# Nanobody mutations at the surface of a Nocardia alpha/beta fold hydrolase

Target, an alpha/beta fold hydrolase from Nocardia (possibly a single domain): MRKIAVAGGSLPIHLHEGGSEVPMLVFLHYWGGSHRTFDPLADHLEYPGRMVTYDHRGWGESRTLPGPYDINQLAADAQCLLTELAPERFVLIGHSMGGKVAQLLAARRLPGLEGVVLIAPAPARPAVTAEGQRQLVHAYDDAAAVAGSLDQVLLHRPLPDALRERVIQDSLAGSVAAHEAWALDSIARDLTAIVPRIEVPVLVLAGEHDRVDPPQVLTEHLRPYIPTATLRIIPDTGHLSPLENPQALAAHIGRFVEAMSPLPR

Starting binder, a nanobody (VHH): EVQLVESGGGLVQPGGSLRLSCVGSGRISSMDYLGWYRQAPGQEPEFLARISKSGKIGYADSVKGRFTISRDLAKSTVYLQMDYLKPEDTAVYYCNAERRSLSEEAWGQGTQVTVSS

Computed backbone of the complex, before any changes:
């Protein structure tokens, strides 16, 4: 396990080695997740290149990193990672909260960025209400609260027991400050002034039955602000699509990455 | 559990060739990635090549064009053909199999390759 120097300490990362003929994939997990959230997707991708996963500051293996925990700091951590690894070509893959971080990071137009995949992303123009934020603060109070959130809000398709238990553990592994930074602040931040700067292709993958960031919200609150965005709806899928339907995500992501590659050699 | 056994290492002159084999037990055909790594004394392990379940291949830049990964799933075997060997290719070579979603990873015991005049 490799560590990247970041503000206030070291960020552990998980590098899946691969060839350099295709872009490096950099994965940004959702509020309640970890680097493990993408394991089913990575298996289905069968990706020949490098893949990087890690836990956001304040979560999992990065729980002890100090604040702040807002999306500007999360994007700065990702930029430190990119500077250290210095990939010639890379693609950002952000899920929900990680999708909002990916939007912020992509607007910086870092050298080597070739595309962005936004999986059930929190939109650039916030759609959350004050009441929704108050409810979100309590979503991960304990294992029962997490299970309730999964069953009533996050999932459309049931998860195998082992995967469900992993999700509950990951959701409880965040610090209180990291939980609150999203729920009380970053989810409500408006990125509409900056996301038009994104010039690379953007693929938005929306769960058909997503109750958090449904397709109609993404159509209204995200797509108008990103001229290069293409939206695809994943059938029979909720908010946790990397766990609910990794095969469908892998198919869309695979085609997206292949389409930006040069002609076969 | 998948168990892996490498063979085919040995002493070879610079410019020579070797073919490494890695025979797997159990569910090698169900693993999502099969690969080769090497480690010289006092150095970190170095990725060489990987082949996915559907046959997609990635090579490290250091061996691209000289090394070829292949497999025979009926024989539960992964191969590494190594051509134009150089003294800096001297290392212990390991095969690897993984399936991340089930936290499954297997490594062989390694086979020594020595390139010396």
């Amino acid at each position: 396990m490799r560590k990247i120097a970041v503000a206030g300490g070291s960020l552990p990362i998980h590098l899946h080695e691969g060839g350099s003929e295709v872009p490096m994939l950099v994965f940004l997990h959702y509020w309640g997740g970890s680097h493990r959230t993408f394991d089913p997707l990575a298996d289905h991708l069968e990706y020949p290149g490098r893949m990087v996963t890690y836990d956001h500051r304040g979560w999992g293996e990065s729980r002890t990193l100090p604040g702040p925990y807002d999306i500007n700091q999360l994007a700065a951590d990702a930029q430190c990672l990119l500077t250290e690894l210095a990939p010639e070509r890379f693609v950002l893959i952000g899920h929900s909260m990680g999708g909002k971080v990916a939007q912020l990071l992509a607007a910086r137009r870092l050298p080597g960025l070739e595309g962005v995949v936004l999986i059930a992303p929190a939109p650039a123009r916030p759609a959350v209400t004050a009441e929704g934020q108050r409810q979100l603060v309590h979503a991960y109070d304990d294992a029962a609260a997490v299970a309730g959130s999964l069953d009533q809000v996050l999932l459309h398709r049931p998860l195998p027991d082992a995967l469900r238990e992993r999700v509950i553990q990951d959701s409880l592994a965040g610090s209180v400050a990291a939980h609150e930074a999203w729920a009380l602040d970053s989810i409500a931040r408006d990125l509409t002034a900056i996301v038009p700067r994104i010039e690379v292709p953007v693929l938005v993958l929306a769960g058909e039955h997503d109750r958090v960031d449904p397709p109609q919200v993404l159509t209204e609150h995200l797509r108008p602000y990103i001229p290069t965005a293409t939206l695809r709806i994943i059938p029979d899928t909720g908010h946790l699509s990397p766990l609910e339907n990794p095969q469908a995500l892998a198919a869309h992501i695979g085609r997206f990455v292949e389409a930006m590659s040069p002609l076969p050699r | 559990e998948v168990q892996l056994v490498e063979s085919g290492g040995g002493l070879v002159q610079p410019g020579g060739s070797l073919r490494l084999s890695c025979v797997g037990s159990g569910r090698i055909s169900s693993m999502d990635y099969l690969g080769w790594y090497r480690q010289a004394p006092g150095q970190e392990p170095e990725f060489l090549a990987r082949i996915s379940k559907s046959g997609k291949i990635g090579y490290a830049d250091s061996v691209k064009g000289r090394f070829t990964i292949s497999r025979d799933l009926a024989k539960s075997t992964v191969y590494l053909q190594m051509d134009y060997l150089k003294p800096e290719d001297t290392a212990v070579y390991y095969c690897n199999a993984e399936r991340r979603s089930l936290s499954e990873e297997a490594w062989g015991q390694g086979t020594q390759v020595t390139v010396s005049s």

The site on the target comprises His16 and Met51 on strands, the Glu17–Glu21 loop, a helix bearing Asp39, Ala42 and Asp43, and the Glu46–Gly49 loop, with Glu258 nearby. It is rich in carboxylates and accessible backbone.

All structures, and all verdicts on binding, are computed rather than measured. Numbering is sequential along each chain. Mutations are always in the binder, and each design is built on and compared with the running best.

## 1. p.Ser52Lys, p.Ser54His

Both CDR2 serines hydrogen-bond to target Glu46. According to the structural model, replacing them greatly decreases binding. No reliable pose emerges, perhaps because larger side chains cannot fit so close to the glutamate.

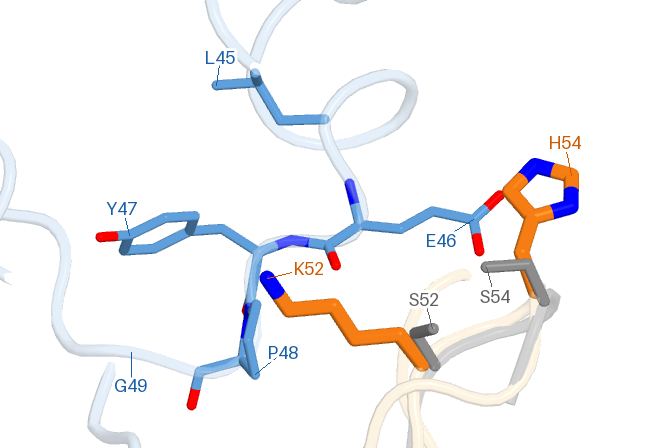
p.Ser52Lys and p.Ser54His, overlaid on the earlier pose near target Glu46, with old side chains gray, new ones orange and target residues blue. Dashes in these pictures mark polar contacts in a single prediction; a bond that most other predictions lack is treated as absent in the text.

## 2. p.Leu34Met, p.Ile57Thr, p.Ser103Gly

Leu34 has no stable target contact, while Ile57 grazes target Pro48 and Ser103 grazes target Arg166. The predicted grip loosens. Only the faint Arg166 contact disappears, which hardly explains the decline.

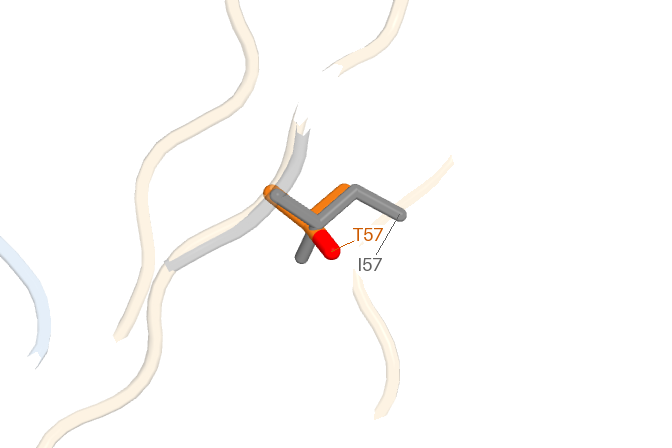
p.Ile57Thr, with no target residue near enough to draw.

## 3. p.Lys53Arg, p.Tyr59Gln, p.Arg100Phe

The Lys53 backbone bonds to target Glu46, Tyr59 brushes target Gly19 and Ser20, and Arg100 forms a salt bridge with target Asp39. Under these mutations, predicted affinity moves upward, giving a new running best.

Contacts at 53 and 59 are unchanged. Phe100 gives up the salt bridge but packs against target His16, Asp39, Ala42, Asp43 and Met51. Covering this patch plausibly outweighs an exposed ion pair, although the mutation is not tested alone.

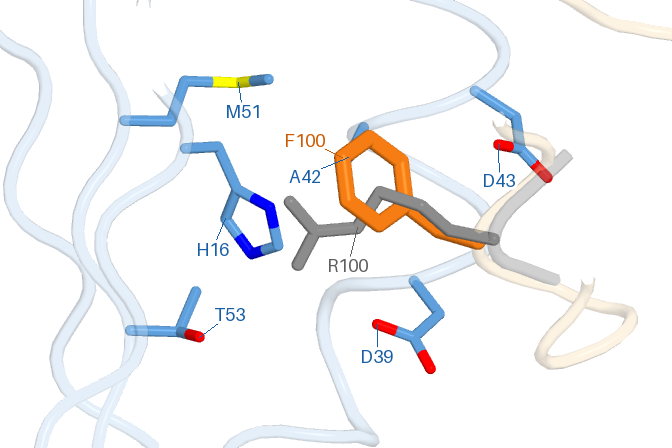
p.Arg100Phe among target His16, Asp39, Ala42, Asp43 and Met51.

## 4. p.Ser52Gly, p.Arg53Lys, p.Phe100Tyr

Ser52 and the Arg53 backbone hold target Glu46, and Phe100 covers the His16–Met51 patch. This variant is dropped, as it is predicted to bind worse. Gly52, lacking a hydroxyl, loses its bond. Tyr100 bonds to target His16 but no longer packs on Asp43 or Met51. Either loss could matter.

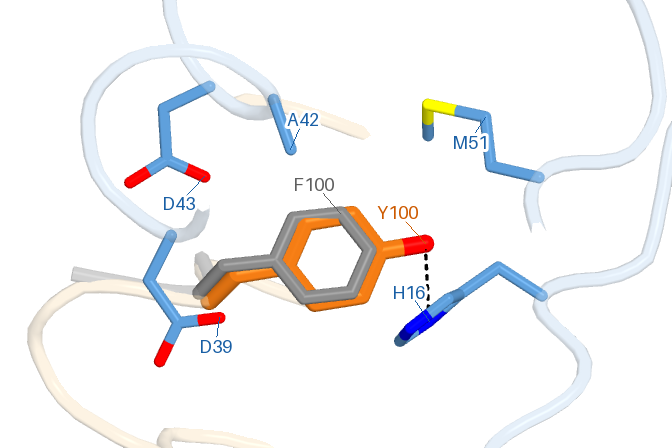
p.Phe100Tyr beside target His16, Asp43 and Met51.

## 5. p.Tyr33Met, p.Arg50Ile, p.Gly58Glu, p.Phe100Tyr

Tyr33 bonds to the target backbone at Ala42, Glu46 and Tyr47, and Arg50 does so at Glu17. Gly58 skims target Gly19 and Pro48, and Phe100 fills its patch. In the model, these mutations sharply decrease binding, leaving no credible pose. Methionine and isoleucine cannot replace those side-chain hydrogen bonds, and Glu58 brings negative charge to an acidic site.

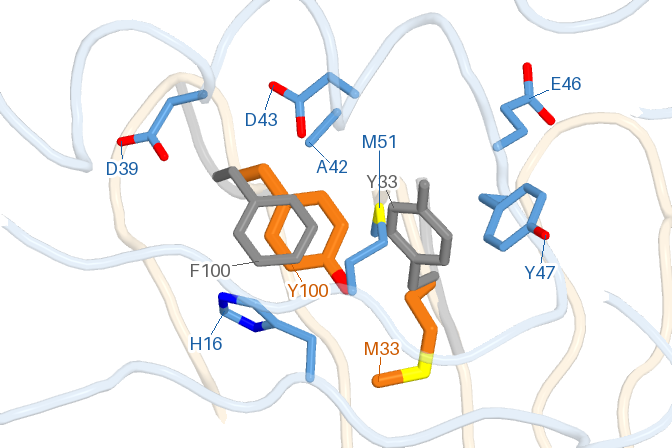
p.Phe100Tyr and p.Tyr33Met, overlaid on the earlier pose near target His16, Ala42 and Glu46.

## 6. p.Tyr33Trp, p.Ser54Lys, p.Gly58Tyr

Tyr33 and Ser54 both engage target Glu46, while Gly58 lies lightly against Gly19 and Pro48. The computed grip loosens drastically, and placement becomes uncertain. All three replacements are larger, so crowding is a reasonable guess.

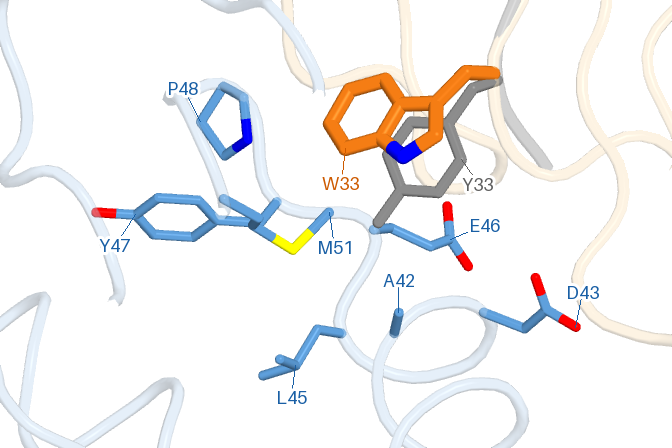
p.Tyr33Trp, overlaid on the earlier pose near target Ala42, Glu46 and Tyr47.

## 7. p.Tyr33Arg, p.Ser52His

Tyr33 bonds to the target backbone, and Ser52 to target Glu46. With this pair, modelled affinity falls steeply. Arg33 merely grazes target Met51, and His52 rests on Glu46 without bonding. Losing hydrogen bonds at both positions probably accounts for the fall.

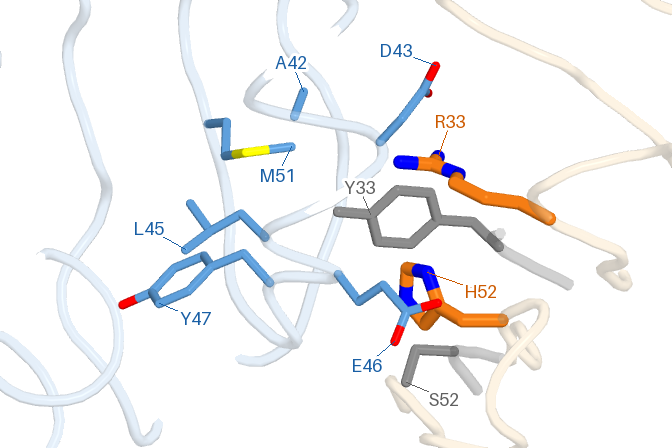
p.Tyr33Arg and p.Ser52His near target Glu46 and Met51.

## 8. p.Arg50Lys, p.Ser52Arg

Arg50 bonds to the backbone of target Glu17, and Ser52 to target Glu46. The variant is discarded, with much worse predicted binding and no dependable pose. Arg52 complements the glutamate in charge but may be too long, while Lys50 lacks arginine's spread of hydrogen-bond donors.

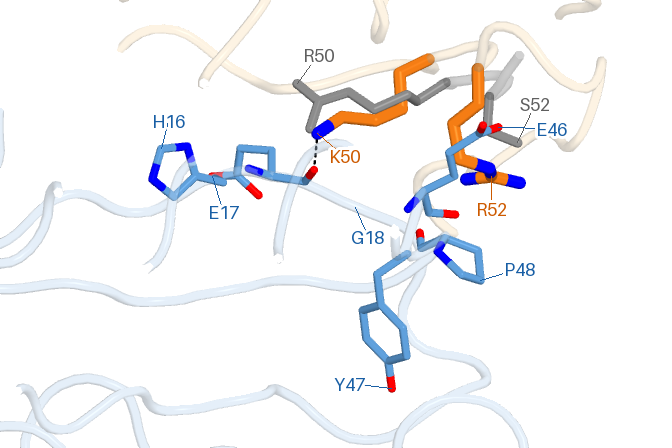
p.Arg50Lys and p.Ser52Arg near target Glu17 and Glu46.

## 9. p.Arg53Asn, p.Gly58Arg, p.Gln59Asn

Arg53 meets target Glu46 through its backbone, while Gly58 and Gln59 lightly touch the target around Gly19. The model indicates a large decrease in binding and settles on no pose. The old contacts explain little, though position 58 may have no room for a large side chain.

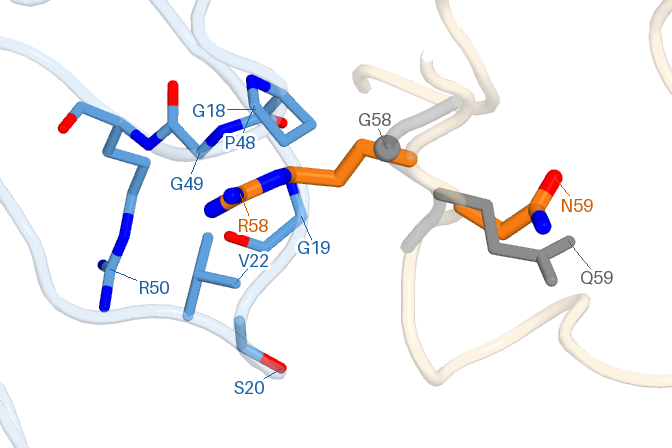
p.Gly58Arg and p.Gln59Asn, overlaid on the earlier pose near target Gly19, Ser20 and Pro48.

## 10. p.Asp32Asn, p.Lys56Arg

Asp32 sits near the like charges of target Asp43 and Glu46. Lys56 only brushes target Leu45, Glu46, Pro48 and Glu258. The predicted grip tightens, and this design becomes the running best.

Neutral Asn32 removes the repulsion and bonds to the backbone of target Asp43. Arg56 bonds to the backbone of target Leu45, packs on Pro48 and forms a salt bridge with Glu258. Both changes suit an acidic surface, and either may contribute.

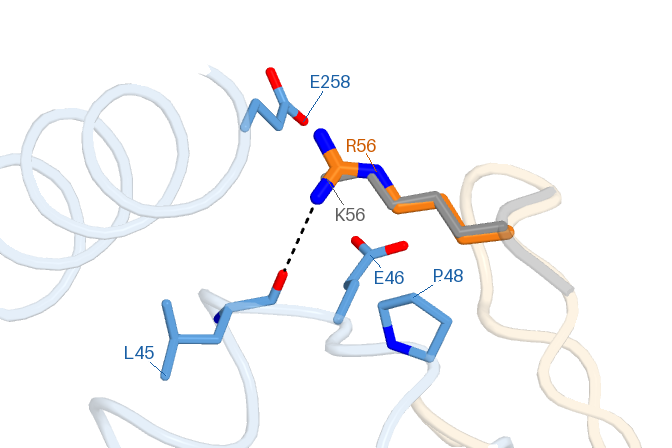
p.Lys56Arg with target Leu45, Pro48 and Glu258.

## 11. p.Tyr33Leu, p.Ser52Asp, p.Ile57Val

Tyr33 and Ser52 anchor the target's Glu46 loop, and Ile57 grazes its Pro48. Under these mutations, computed affinity drops sharply, with no trustworthy pose. The leucine side chain cannot hydrogen-bond, and Asp52 would probably repel Glu46.

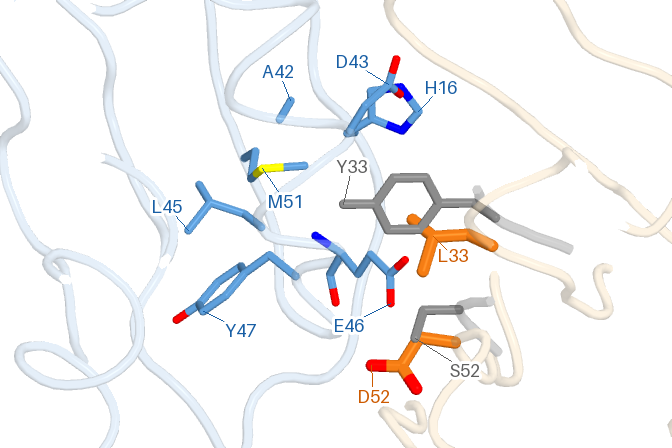
p.Tyr33Leu and p.Ser52Asp, overlaid on the earlier pose near target His16 and Glu46.

## 12. p.Asn32His, p.Glu98Trp, p.Arg99His, p.Phe100Tyr

Asn32 bonds to the backbone of target Asp43, Glu98 and Arg99 skim target His16 and Asp43 respectively, and Phe100 covers its patch. This variant is set aside for weaker predicted binding. Existing contacts persist, while His99 adds a bond to Asp43 and Tyr100 one to His16, so the contacts do not explain the result.

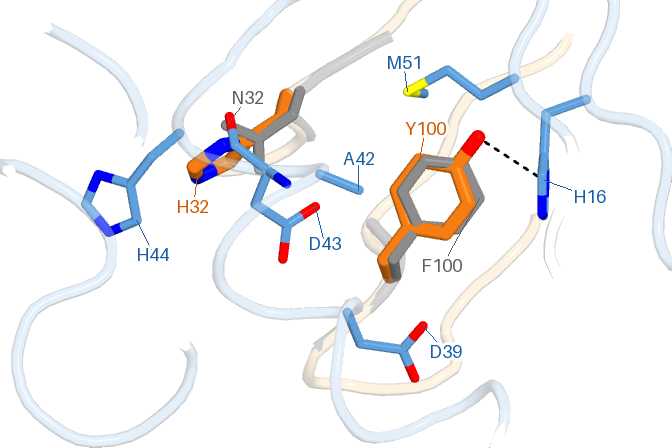
p.Phe100Tyr and p.Asn32His near target His16 and Asp43.

## 13. p.Tyr33Ser, p.Arg56Lys, p.Gln59Tyr, p.Phe100Arg

Tyr33 bonds to the target backbone, Arg56 pairs with target Glu258, Gln59 brushes target Ser20, and Phe100 reaches target Met51. According to the model, the mutations decrease binding. Ser33 seems too short to reach the backbone, and Lys56 loses the Glu258 bridge. Arg100 regains its bridge to target Asp39 but packs less widely, apparently too little compensation.

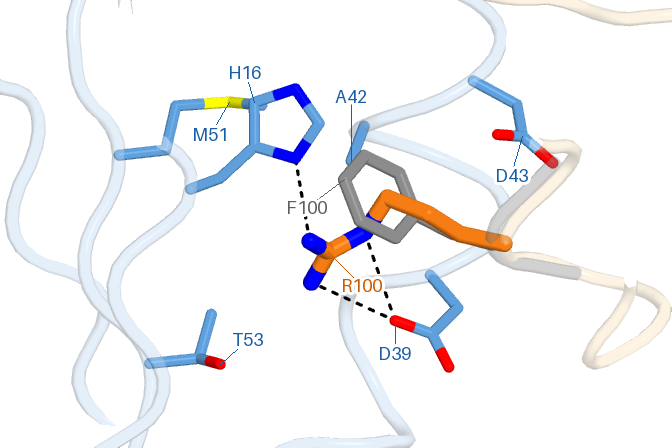
p.Phe100Arg near target His16, Asp39 and Met51.

## 14. p.Tyr33Arg, p.Ser52Thr, p.Ile57Thr, p.Arg99His

Tyr33 and Ser52 hold the target's Glu46 loop, while Ile57 and Arg99 graze target Pro48 and Asp43 respectively. The modelled grip tightens, and all four mutations enter the running best.

Arg33 bonds to the target backbone at Glu17, Tyr47 and Gly49, taking over the latter two from binder Arg50. Thr52 keeps the Glu46 bond and adds packing on target Tyr47 and Pro48. Binder Arg53 gains a salt bridge to Glu46, although Asn32 loses its hydrogen bond. Thr57 and His99 remain peripheral. Arg33 fared badly alongside His52 in design 7, so its value may depend on a small hydroxyl-bearing neighbor.

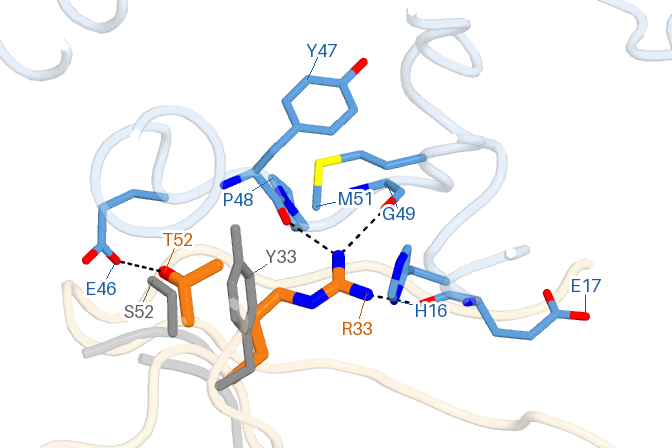
p.Tyr33Arg and p.Ser52Thr with target Glu17, Glu46, Tyr47, Pro48 and Gly49.

## 15. p.Thr52Leu, p.Phe100Tyr

Thr52 bonds to target Glu46, and the Phe100 backbone to target Asp43. With these mutations, predicted affinity moves far downward. Both bonds vanish, although Tyr100 retains its packing. Binder Arg53 switches from Glu46 to Asp43, and Gln59 and Ser101 lose backbone bonds, suggesting that the whole interface shifts.

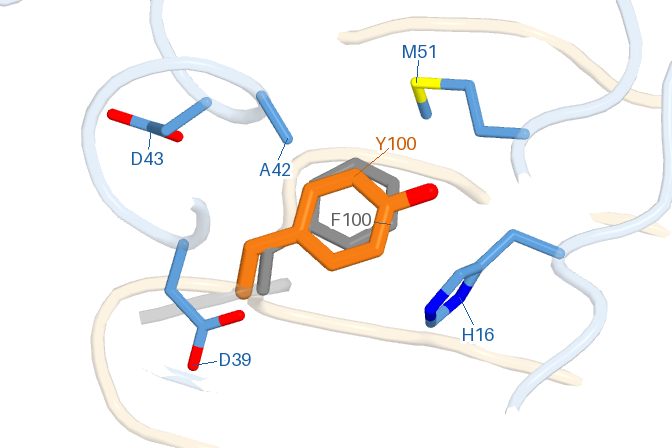
p.Phe100Tyr near target His16, Asp43 and Met51.

## 16. p.Arg53Tyr, p.His99Tyr, p.Phe100His, p.Ser101Thr

Arg53 pairs with target Glu46. His99 grazes target Asp43, Phe100 packs on it, and Ser101 hydrogen-bonds to it. The variant is rejected, being predicted to bind far worse, with no convincing pose. Removing a salt bridge while disturbing CDR3 may weaken two anchors at once.

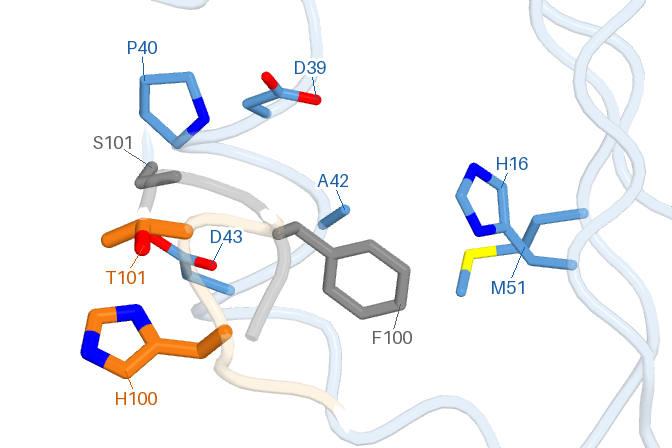
p.Phe100His and p.Ser101Thr, overlaid on the earlier pose near target Asp39, Pro40 and Asp43.

## What the target favors

The best design overall is design 14, which also carries the mutations of designs 3 and 10. It has a confidently modelled interface and is predicted to bind far better than the start.

Its sequence: EVQLVESGGGLVQPGGSLRLSCVGSGRISSMNRLGWYRQAPGQEPEFLARITRSGRTGQADSVKGRFTISRDLAKSTVYLQMDYLKPEDTAVYYCNAEHFSLSEEAWGQGTQVTVSS

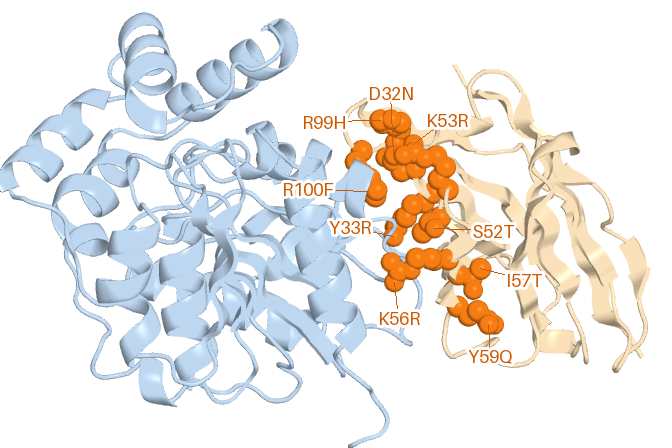
The final complex, with the target pale blue, the binder pale orange and side chains that differ from the start as orange spheres.

The predictions favor small hydroxyl-bearing residues around target Glu46, namely Thr52 and Ser54, supported by Arg53. They favor hydrogen-bond donors that reach the target backbone, Arg33 and Arg50, along with Arg56 for target Glu258. Facing target Asp43, they favor neutral Asn32 and Ser101, with Phe100 covering the adjacent His16–Met51 patch. In the binder framework, Phe47, Asp61 and Lys64 hold the target's Glu17–Glu21 loop throughout the comparison of first and final designs, but are never varied.

The predictions disfavor bulky, charged or absent side chains at binder position 52, bulk at 54 and 58, hydrophobic replacements at 33, and tyrosine at 100. Every design changes several residues, so these preferences are inferred from combinations. Positive charge appears to suit this acidic site only where the side chain also fits.